A methionine at the very start of the target chain marks one edge of this binding site, offering a flexible, nonpolar side chain beside a largely helical surface dotted with lysines. The target is a DNA-binding protein from Pedobacter, possibly a single domain of it, and the binder is a 118-residue nanobody (VHH). All structures and binding effects described here come from computation, not from experiment.

Target sequence: MTKLGEYLAKRSVSKATLAKKTGITKQRLNDLTLKDNARPMGFELYLIALAIEAEVVEMNKFLYGHLKLKEEMEG

Starting nanobody: QVQLVQSGGGLVQAGGSLRLSCAASVRISDLFVMGWYRQAPGKQRELVADIFSSGLTKYADSGKGRFTISRDNAKNTVYLQMNRLKPEDTAVYYCHASEEWDSDDPAWGQGTQVTVSS

This is the structural model for those sequences.
């Protein structure tokens, strides 16, 4: 499962309700939560955050907080 | 089709412990989620505990601190350890599994009666 899948599972989010609120299909939500290569779009993540009343920054840190800027790498 | 076979359960005195088991017909590392729901007579089926493919666990408040969900990938089996059981825990416990998040058609086990006497 993806980091988005983990995030949504922890918050007990209903897939049907999320799909209705965001306009993202259930199949697309399945892909985003199961497949690492599904590549969520920025607007999808924003709509998901709004629908579940999550803070956008907190959610983004959970999903991508492992990433580093190239200039922070020593070398 | 994922098939789930439950074992464990039975009659126990209040304060006692039971361990429920649920064996899957597929590798449990390939499942998005496995876990337990329970249903007391005249009540709706309610979540007890889930374990996700990542190892993340989630517990309902009613059993939090007393129940522990775990898995053994080699045996394709998930366990629910229930400690300090109360009469309120009396219910039929159903194992469930799904290959996807919040599935409309999860697999269910046959059910296991747990009865806690005072």
């Amino acid at each position: 499962m993806t980091k988005l899948g983990e995030y949504l599972a922890k918050r007990s989010v209903s897939k049907a309700t999320l799909a209705k609120k965001t306009g993202i299909t259930k199949q697309r939500l399945n892909d985003l939560t199961l497949k690492d290569n599904a590549r969520p779009m920025g607007f999808e993540l924003y709509l998901i955050a709004l629908a579940i009343e999550a803070e956008v920054v907190e959610m983004n840190k959970f999903l991508y907080g492992h990433l580093k800027l190239k200039e922070e790498m020593e070398g | 089709q994922v098939q789930l076979v439950q074992s464990g359960g039975g009659l126990v005195q209040a304060g006692g412990s039971l361990r429920l088991s649920c064996a899957a017909s597929v590798r449990i590392s390939d499942l998005f989620v496995m876990g337990w729901y329970r249903q007391a007579p005249g009540k709706q089926r309610e979540l007890v505990a889930d374990i996700f493919s990542s190892g993340l666990t989630k517990y309902a408040d009613s059993g939090k601190g007393r129940f522990t969900i775990s898995r053994d990938n080699a045996k394709n089996t998930v366990y629910l350890q229930m400690n300090r059981l109360k009469p309120e825990d009396t219910a039929v416990y159903y194992c469930h599994a799904s290959e996807e998040w919040d599935s409309d058609d999860p697999a269910w086990g046959q059910g296991t009666q747990v009865t806690v006497s005072s």

Residues are numbered sequentially along each chain, not by an antibody scheme. At the start, the binder's Phe32 in CDR1 and its Phe52 and Ser54 in CDR2 gather around target Met1. In CDR3, Trp101 lies among target residues including Leu8, Val13, Leu18 and Leu29, while Glu100, Asp102 and Asp104 face target Lys15 and Lys26. This design is the first running best, and each trial mutates the running best and is compared with it.

## Trial 1: Positions 54, 56 and 102

Combining p.Ser54Gln and p.Leu56Asp in CDR2 with p.Asp102Glu in CDR3 is predicted to be deleterious. In the running best, Ser54 rests against target Met1, Leu56 against Lys10, and Asp102 hydrogen-bonds to the backbone of Lys15. An aspartate near a lysine looks attractive, but leucine may be using the lysine's hydrocarbon stem. The variant cannot be placed reliably on the target, so this remains an inference.

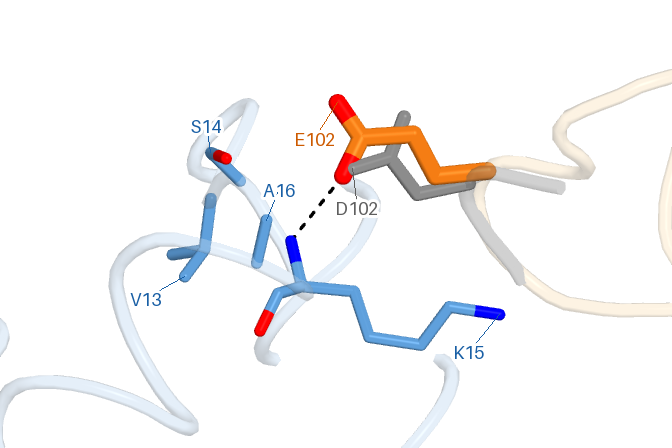
The p.Asp102Glu mutation, with the old side chain in gray, the new one in orange, and target Val13, Ser14, Lys15 and Ala16 in blue. These views use one predicted model apiece and draw its polar contacts as dashes; the discussion ignores those that don't recur across predictions.

## Trial 2: Positions 56 and 103

With p.Leu56Gln and p.Ser103Thr, the nanobody is expected to be a weaker binder. Ser103 in CDR3 only grazes target Lys15, so the likelier cost is a polar amide replacing the leucine that lies against target Lys10. No dependable model of the new contacts is available to check this.

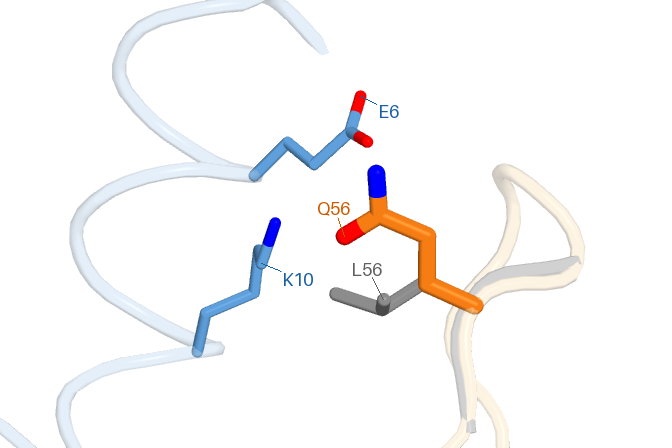
The p.Leu56Gln mutation, overlaid on the earlier pose near target Glu6 and Lys10.

## Trial 3: Positions 32 and 102

The pair p.Phe32Ala and p.Asp102Tyr is predicted to be deleterious. Alanine removes the ring that spans target Met1 and Leu34, and a bulky tyrosine is unlikely to reproduce aspartate's hydrogen bond to the target backbone at Lys15. Either could matter, and the variant's placement is uncertain.

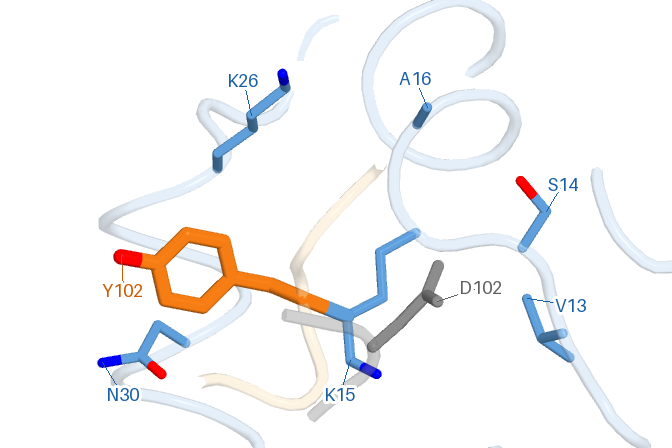
The p.Asp102Tyr mutation beside target Ser14, Lys15, Lys26 and Asn30.

## Trial 4: Positions 56, 102 and 103

Introducing p.Leu56Ile, p.Asp102His and p.Ser103Lys is expected to give a weaker binder. The CDR3 changes remove a negative charge and add a positive one next to target Lys15, which may be repulsive, while isoleucine reshapes the surface offered to target Lys10. The new contacts are unresolved.

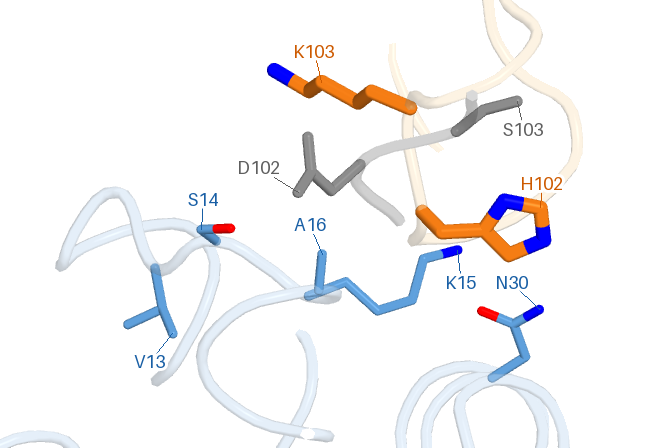
The p.Asp102His and p.Ser103Lys mutations, overlaid on the earlier pose near target Ser14, Lys15 and Asn30.

## Trial 5: Positions 32, 58 and 104

Together, p.Phe32Thr, p.Lys58Asp and p.Asp104Gly are predicted to be deleterious. Each replaces a working side chain: Phe32 covers target Met1 and Leu34, Lys58 in CDR2 hydrogen-bonds to target Ser12, and Asp104 forms a salt bridge with target Lys26. Glycine cannot keep that bridge, but with simultaneous changes and no trustworthy pose, the loss cannot be apportioned.

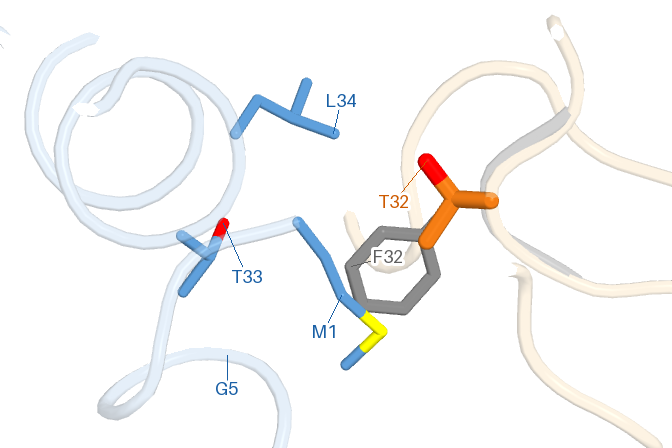
The p.Phe32Thr mutation, overlaid on the earlier pose among target Met1, Gly5, Thr33 and Leu34.

## Trial 6: Positions 52, 54 and 104

A variant carrying p.Phe52Leu, p.Ser54Gly and p.Asp104Ile is expected to be a weaker binder. Phe52 normally lies on target Met1 and Ala9, with Ser54 also touching Met1. Smaller side chains plausibly leave that patch less covered, and isoleucine has no charge to pair with target Lys26. How the variant would sit is unclear.

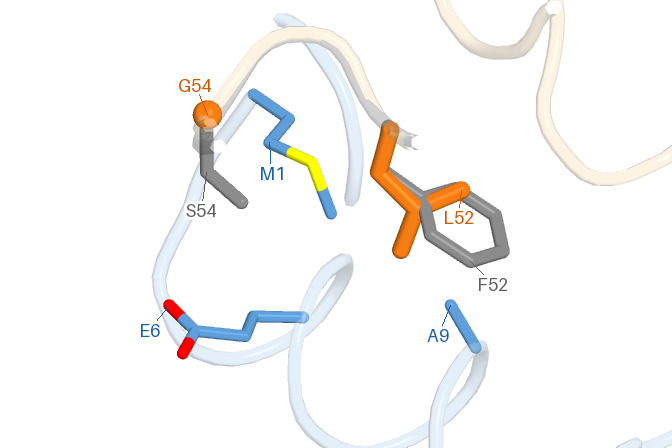
The p.Phe52Leu and p.Ser54Gly mutations, overlaid on the earlier pose near target Met1, Glu6 and Ala9.

## Trial 7: Positions 54 and 99

Pairing p.Ser54Leu with p.Glu99Lys is predicted to be deleterious. Leucine seems a natural partner for target Met1, yet it may need more room than serine leaves. Glu99 in CDR3 merely brushes target Leu34. The old contacts do not settle the cause, and the new ones cannot be assigned.

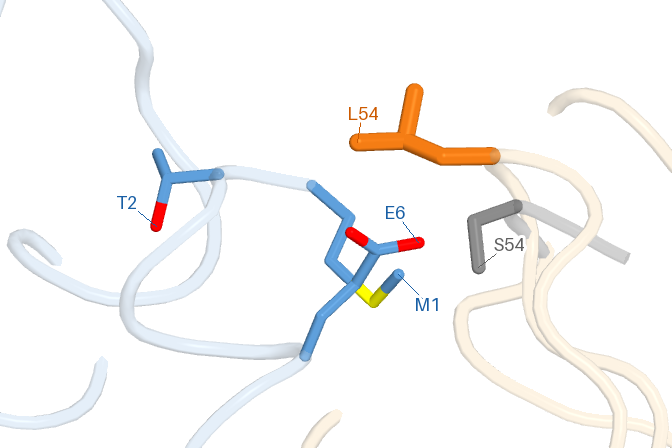
The p.Ser54Leu mutation beside target Met1, Thr2 and Glu6.

## Trial 8: Positions 32 and 101

After p.Phe32Val and p.Trp101His, the design is expected to be a weaker binder. Trp101 fills a pocket lined by target Leu8, Val13, Leu18, Leu29 and Thr33, and hydrogen-bonds to the backbone of Val13. Histidine can also donate a hydrogen bond, but it is smaller and more polar, and valine offers target Met1 less surface than phenylalanine. Lost packing is a reasonable guess in the absence of a reliable structure.

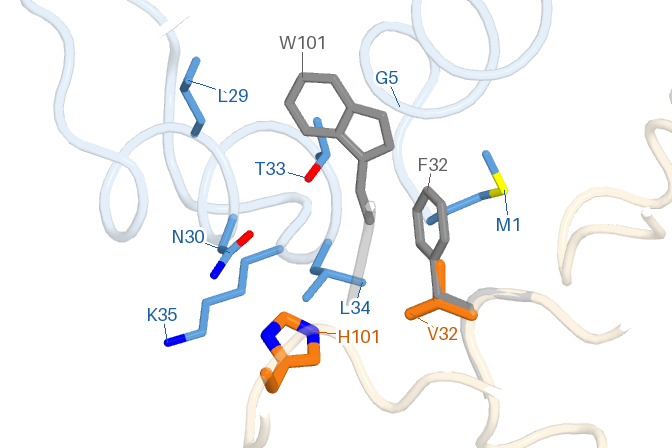
The p.Trp101His and p.Phe32Val mutations, overlaid on the earlier pose near target Met1, Leu29, Thr33 and Leu34.

## Trial 9: Positions 53, 58 and 100

The set p.Ser53Trp, p.Lys58Trp and p.Glu100Thr is predicted to be deleterious. Large rings replace a CDR2 serine that skims target Met1 and the lysine that bonds to target Ser12, possibly crowding both spots. Threonine also gives up Glu100's salt bridge with target Lys15. No clear binding mode emerges to show which matters.

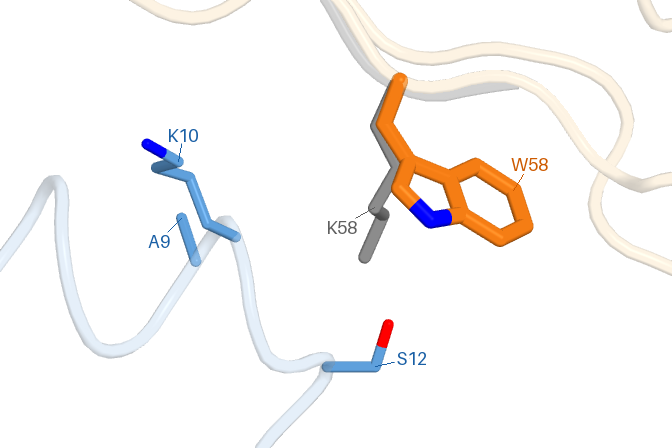
The p.Lys58Trp mutation, overlaid on the earlier pose near target Ala9, Lys10 and Ser12.

## Trial 10: Positions 100 and 102

Exchanging the acids through p.Glu100Asp and p.Asp102Glu is expected to produce a weaker binder. Charge is unchanged, which points to geometry. A shorter residue at 100 may fall short of target Lys15 and Asn30, or a longer one at 102 may overshoot the Lys15 backbone. The modelled complex is too uncertain to tell.

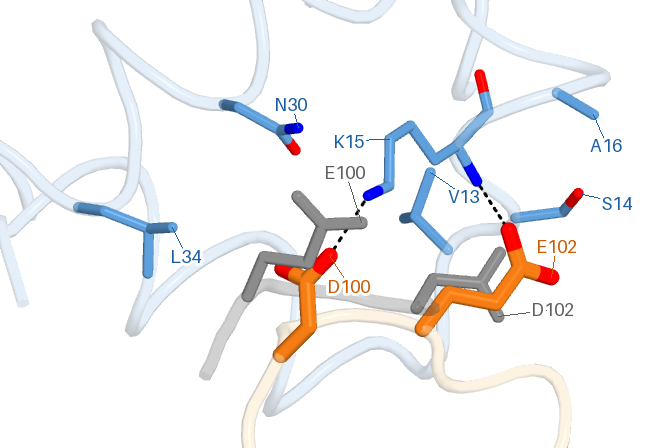
The p.Asp102Glu and p.Glu100Asp mutations beside target Ser14, Lys15, Asn30 and Leu34.

## Trial 11: Positions 58, 100 and 104

Making p.Lys58Met, p.Glu100Val and p.Asp104Tyr at once is predicted to be deleterious. The original charged side chains make polar contacts with target Ser12, Lys15, Asn30 and Lys26. Their uncharged replacements presumably recover too little through packing, though their positions are not established. The starting design remains the running best.

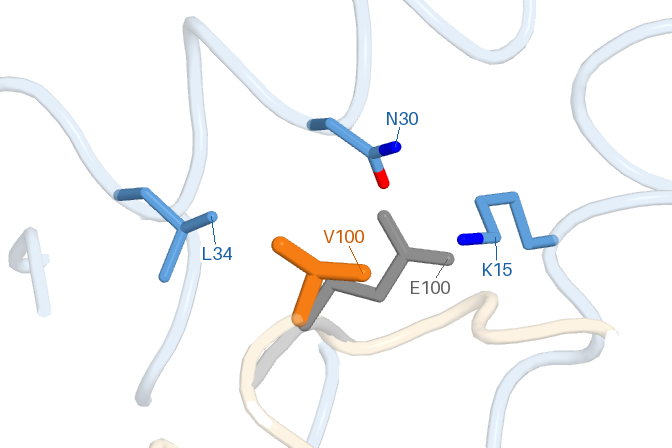
The p.Glu100Val mutation, overlaid on the earlier pose near target Lys15, Asn30 and Leu34.

## Trial 12: Positions 52, 56 and 101

With p.Phe52Tyr, p.Leu56Trp and p.Trp101Tyr, the nanobody is expected to be a much stronger binder. Tyr52 keeps the contacts with target Met1 and Ala9. Trp56 retains target Lys10 and extends its broad ring to Met1 and Ala9.

Tyr101 no longer touches target Ser14, Leu18 or Leu29, but it gains Ala9 and hydrogen-bonds to the backbone of Leu8 as well as Val13, while its own backbone still bonds to Lys15. A ring tipped with a hydroxyl may suit a pocket that mixes nonpolar walls with exposed backbone. Nearby, binder Phe32 trades target Leu34 for Thr33. No single mutation can take the credit, and all three enter the running best.

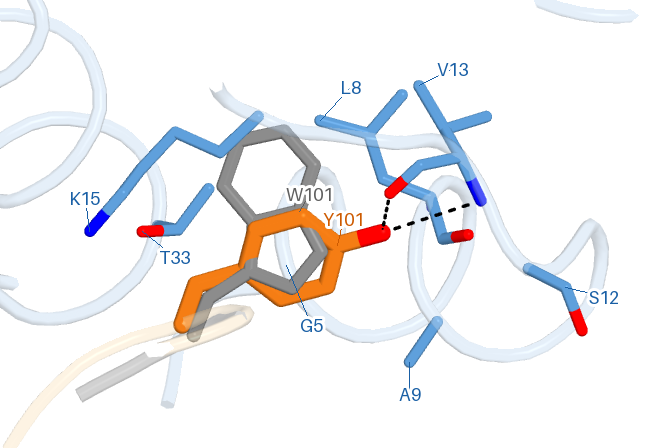
The p.Trp101Tyr mutation among target Leu8, Ala9, Val13, Lys15 and Thr33.

## Trial 13: Positions 100 and 103

The pair p.Glu100Tyr and p.Ser103Glu is predicted to be beneficial. Position 100 surrenders its salt bridge with target Lys15 and its hydrogen bond to Asn30, and instead lays a ring against Asn30 and Leu34. Binder Phe32 also regains Leu34. Exposed salt bridges often contribute little because water competes for both charges, so the added packing may outweigh the loss. Glu103, like the serine, hardly meets Lys15, though it may keep useful negative charge nearby. Both mutations are carried forward.

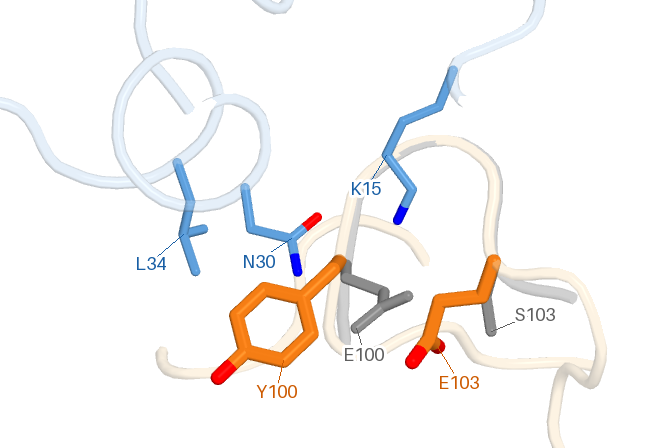
The p.Glu100Tyr and p.Ser103Glu mutations beside target Lys15, Asn30 and Leu34.

## Trial 14: Positions 32, 56 and 101

Introducing p.Phe32Tyr, p.Trp56Tyr and p.Tyr101Trp is expected to give a much weaker binder. Phe32 now sits among target Met1, Gly5, Thr33 and Leu34, where an added hydroxyl may not fit. Tyrosine at 56 may cover less of target Met1, Ala9 and Lys10, and tryptophan at 101 lacked the bond to target Leu8 in the starting design. The variant has no reliable pose, but it shows that aromatic residues need not be interchangeable.

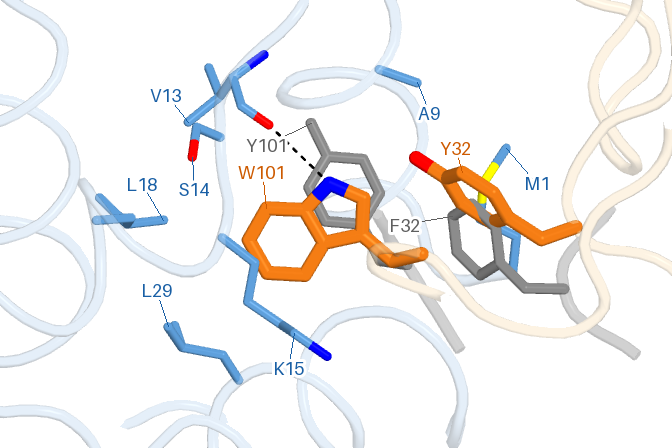
The p.Tyr101Trp and p.Phe32Tyr mutations near target Met1, Val13, Lys15, Leu18 and Leu29.

## Trial 15: Positions 32 and 101

Together, p.Phe32Leu and p.Tyr101Asn are predicted to be strongly deleterious. Both remove rings from the middle of the interface. Asparagine can form hydrogen bonds, but it is probably too short to reach the backbone of target Leu8 and Val13 as tyrosine does, and leucine may not span target Met1 and Leu34. The resulting contacts are unknown.

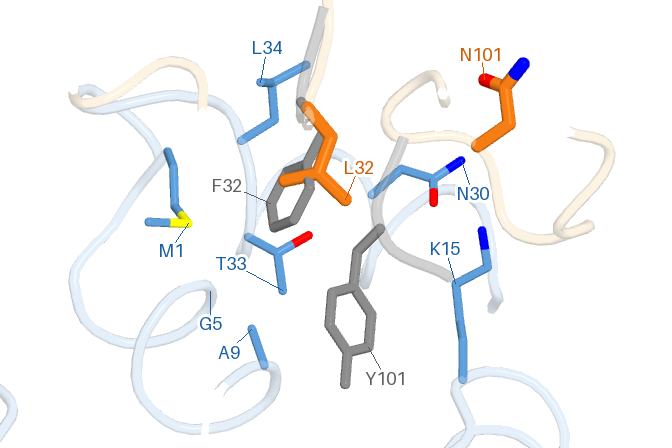
The p.Tyr101Asn and p.Phe32Leu mutations, overlaid on the earlier pose near target Met1, Ala9, Lys15, Thr33 and Leu34.

## Trial 16: Positions 52 and 100

A variant carrying p.Tyr52Trp and p.Tyr100Ser is expected to be a far weaker binder. Tryptophan may be too large for the space over target Met1 and Ala9, which binder Trp56 also touches, while serine probably forfeits the packing against target Asn30 and Leu34. Neither idea can be checked against a dependable structure. The design from trial 13 stays the running best.

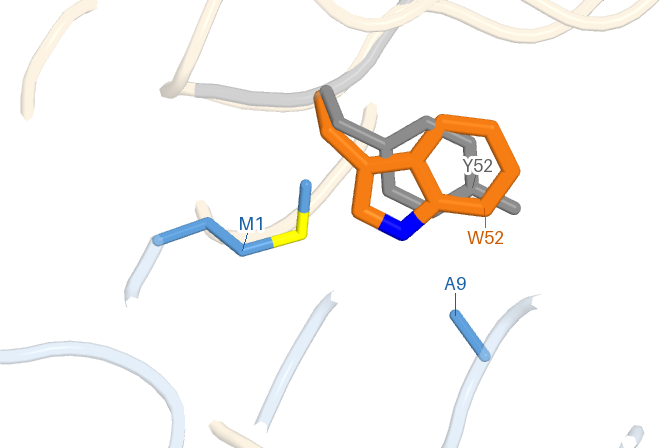
The p.Tyr52Trp mutation, overlaid on the earlier pose near target Met1 and Ala9.

## Trial 17: Positions 31, 53 and 99

Combining p.Leu31Phe, p.Ser53Ile and p.Glu99Lys is predicted to be beneficial. In the running best, Ser53 hydrogen-bonds to the backbone of target Met1, and isoleucine trades that bond for nonpolar contact with Met1 and Leu34. Elsewhere, Trp56 gains target Glu6, Lys58 bonds to the backbone of target Ala9, and Phe32 loses target Gly5.

Neither Phe31 in CDR1 nor Lys99 holds a steady contact with the target, and Lys99 also appears in the rejected variant of trial 7. Ile53 is therefore the most direct explanation, although it is never tested alone. All three mutations are kept.

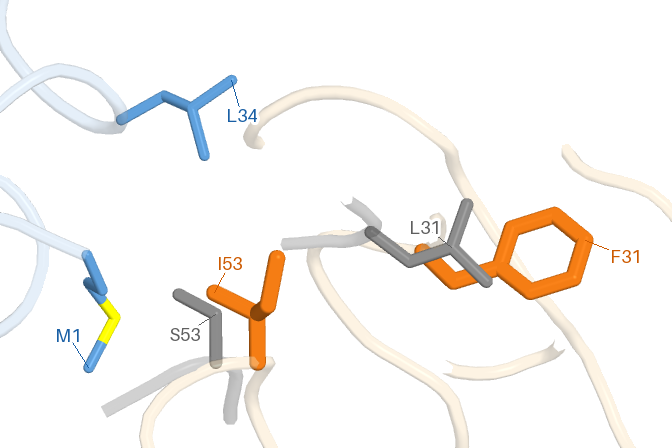
The p.Ser53Ile and p.Leu31Phe mutations, shown with target Met1 and Leu34.

## The resulting design and what the target asks of it

The overall best is the design from trial 17, which accumulates the mutations of trials 12, 13 and 17. Its interface is modelled with confidence, and it is expected to be a much stronger binder than the starting nanobody.

Final nanobody: QVQLVQSGGGLVQAGGSLRLSCAASVRISDFFVMGWYRQAPGKQRELVADIYISGWTKYADSGKGRFTISRDNAKNTVYLQMNRLKPEDTAVYYCHASKYYDEDDPAWGQGTQVTVSS

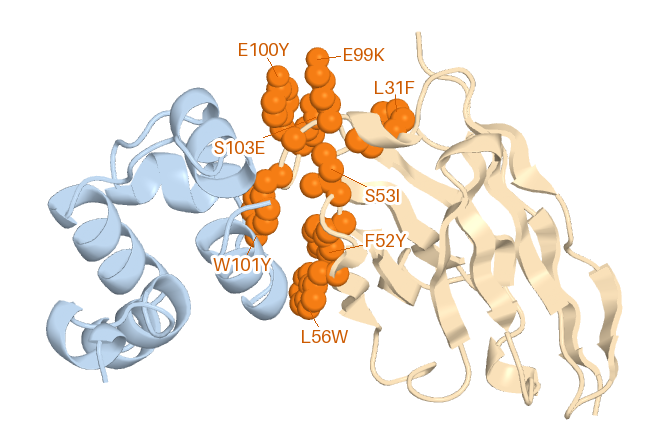
The whole final complex, with the target in pale blue, the binder in pale orange, and side chains that differ from the start as orange spheres.

The predictions favor a binder that surrounds target Met1 and its neighbors with well-fitted aromatic and aliphatic side chains. Phe32 and Ile53 link Met1 to Leu34, Tyr52 links it to Ala9, and Trp56 stretches along the target helix at Glu6, Ala9 and Lys10, with a small serine at 54 completing the cluster. In CDR3, they favor Tyr101, which combines packing with hydrogen bonds to the backbone of target Leu8 and Val13, and Tyr100 against target Asn30 and Leu34.

Around this core, the favored design keeps polar partners: Lys58 for target Ser12 and the Ala9 backbone, Asp102 for the Lys15 backbone, and Asp104 for Lys26. Every variant that alters binder position 32, 54, 58, 102 or 104 is predicted to be weaker, as are those with histidine or asparagine at 101, a short side chain at 100, or leucine or tryptophan at 52. Because mutations always come in groups, these are changes to be wary of, not individually proven faults. Overall, the predictions favor extending close packing over the target's nonpolar patches while preserving the polar contacts at positions 58, 102 and 104.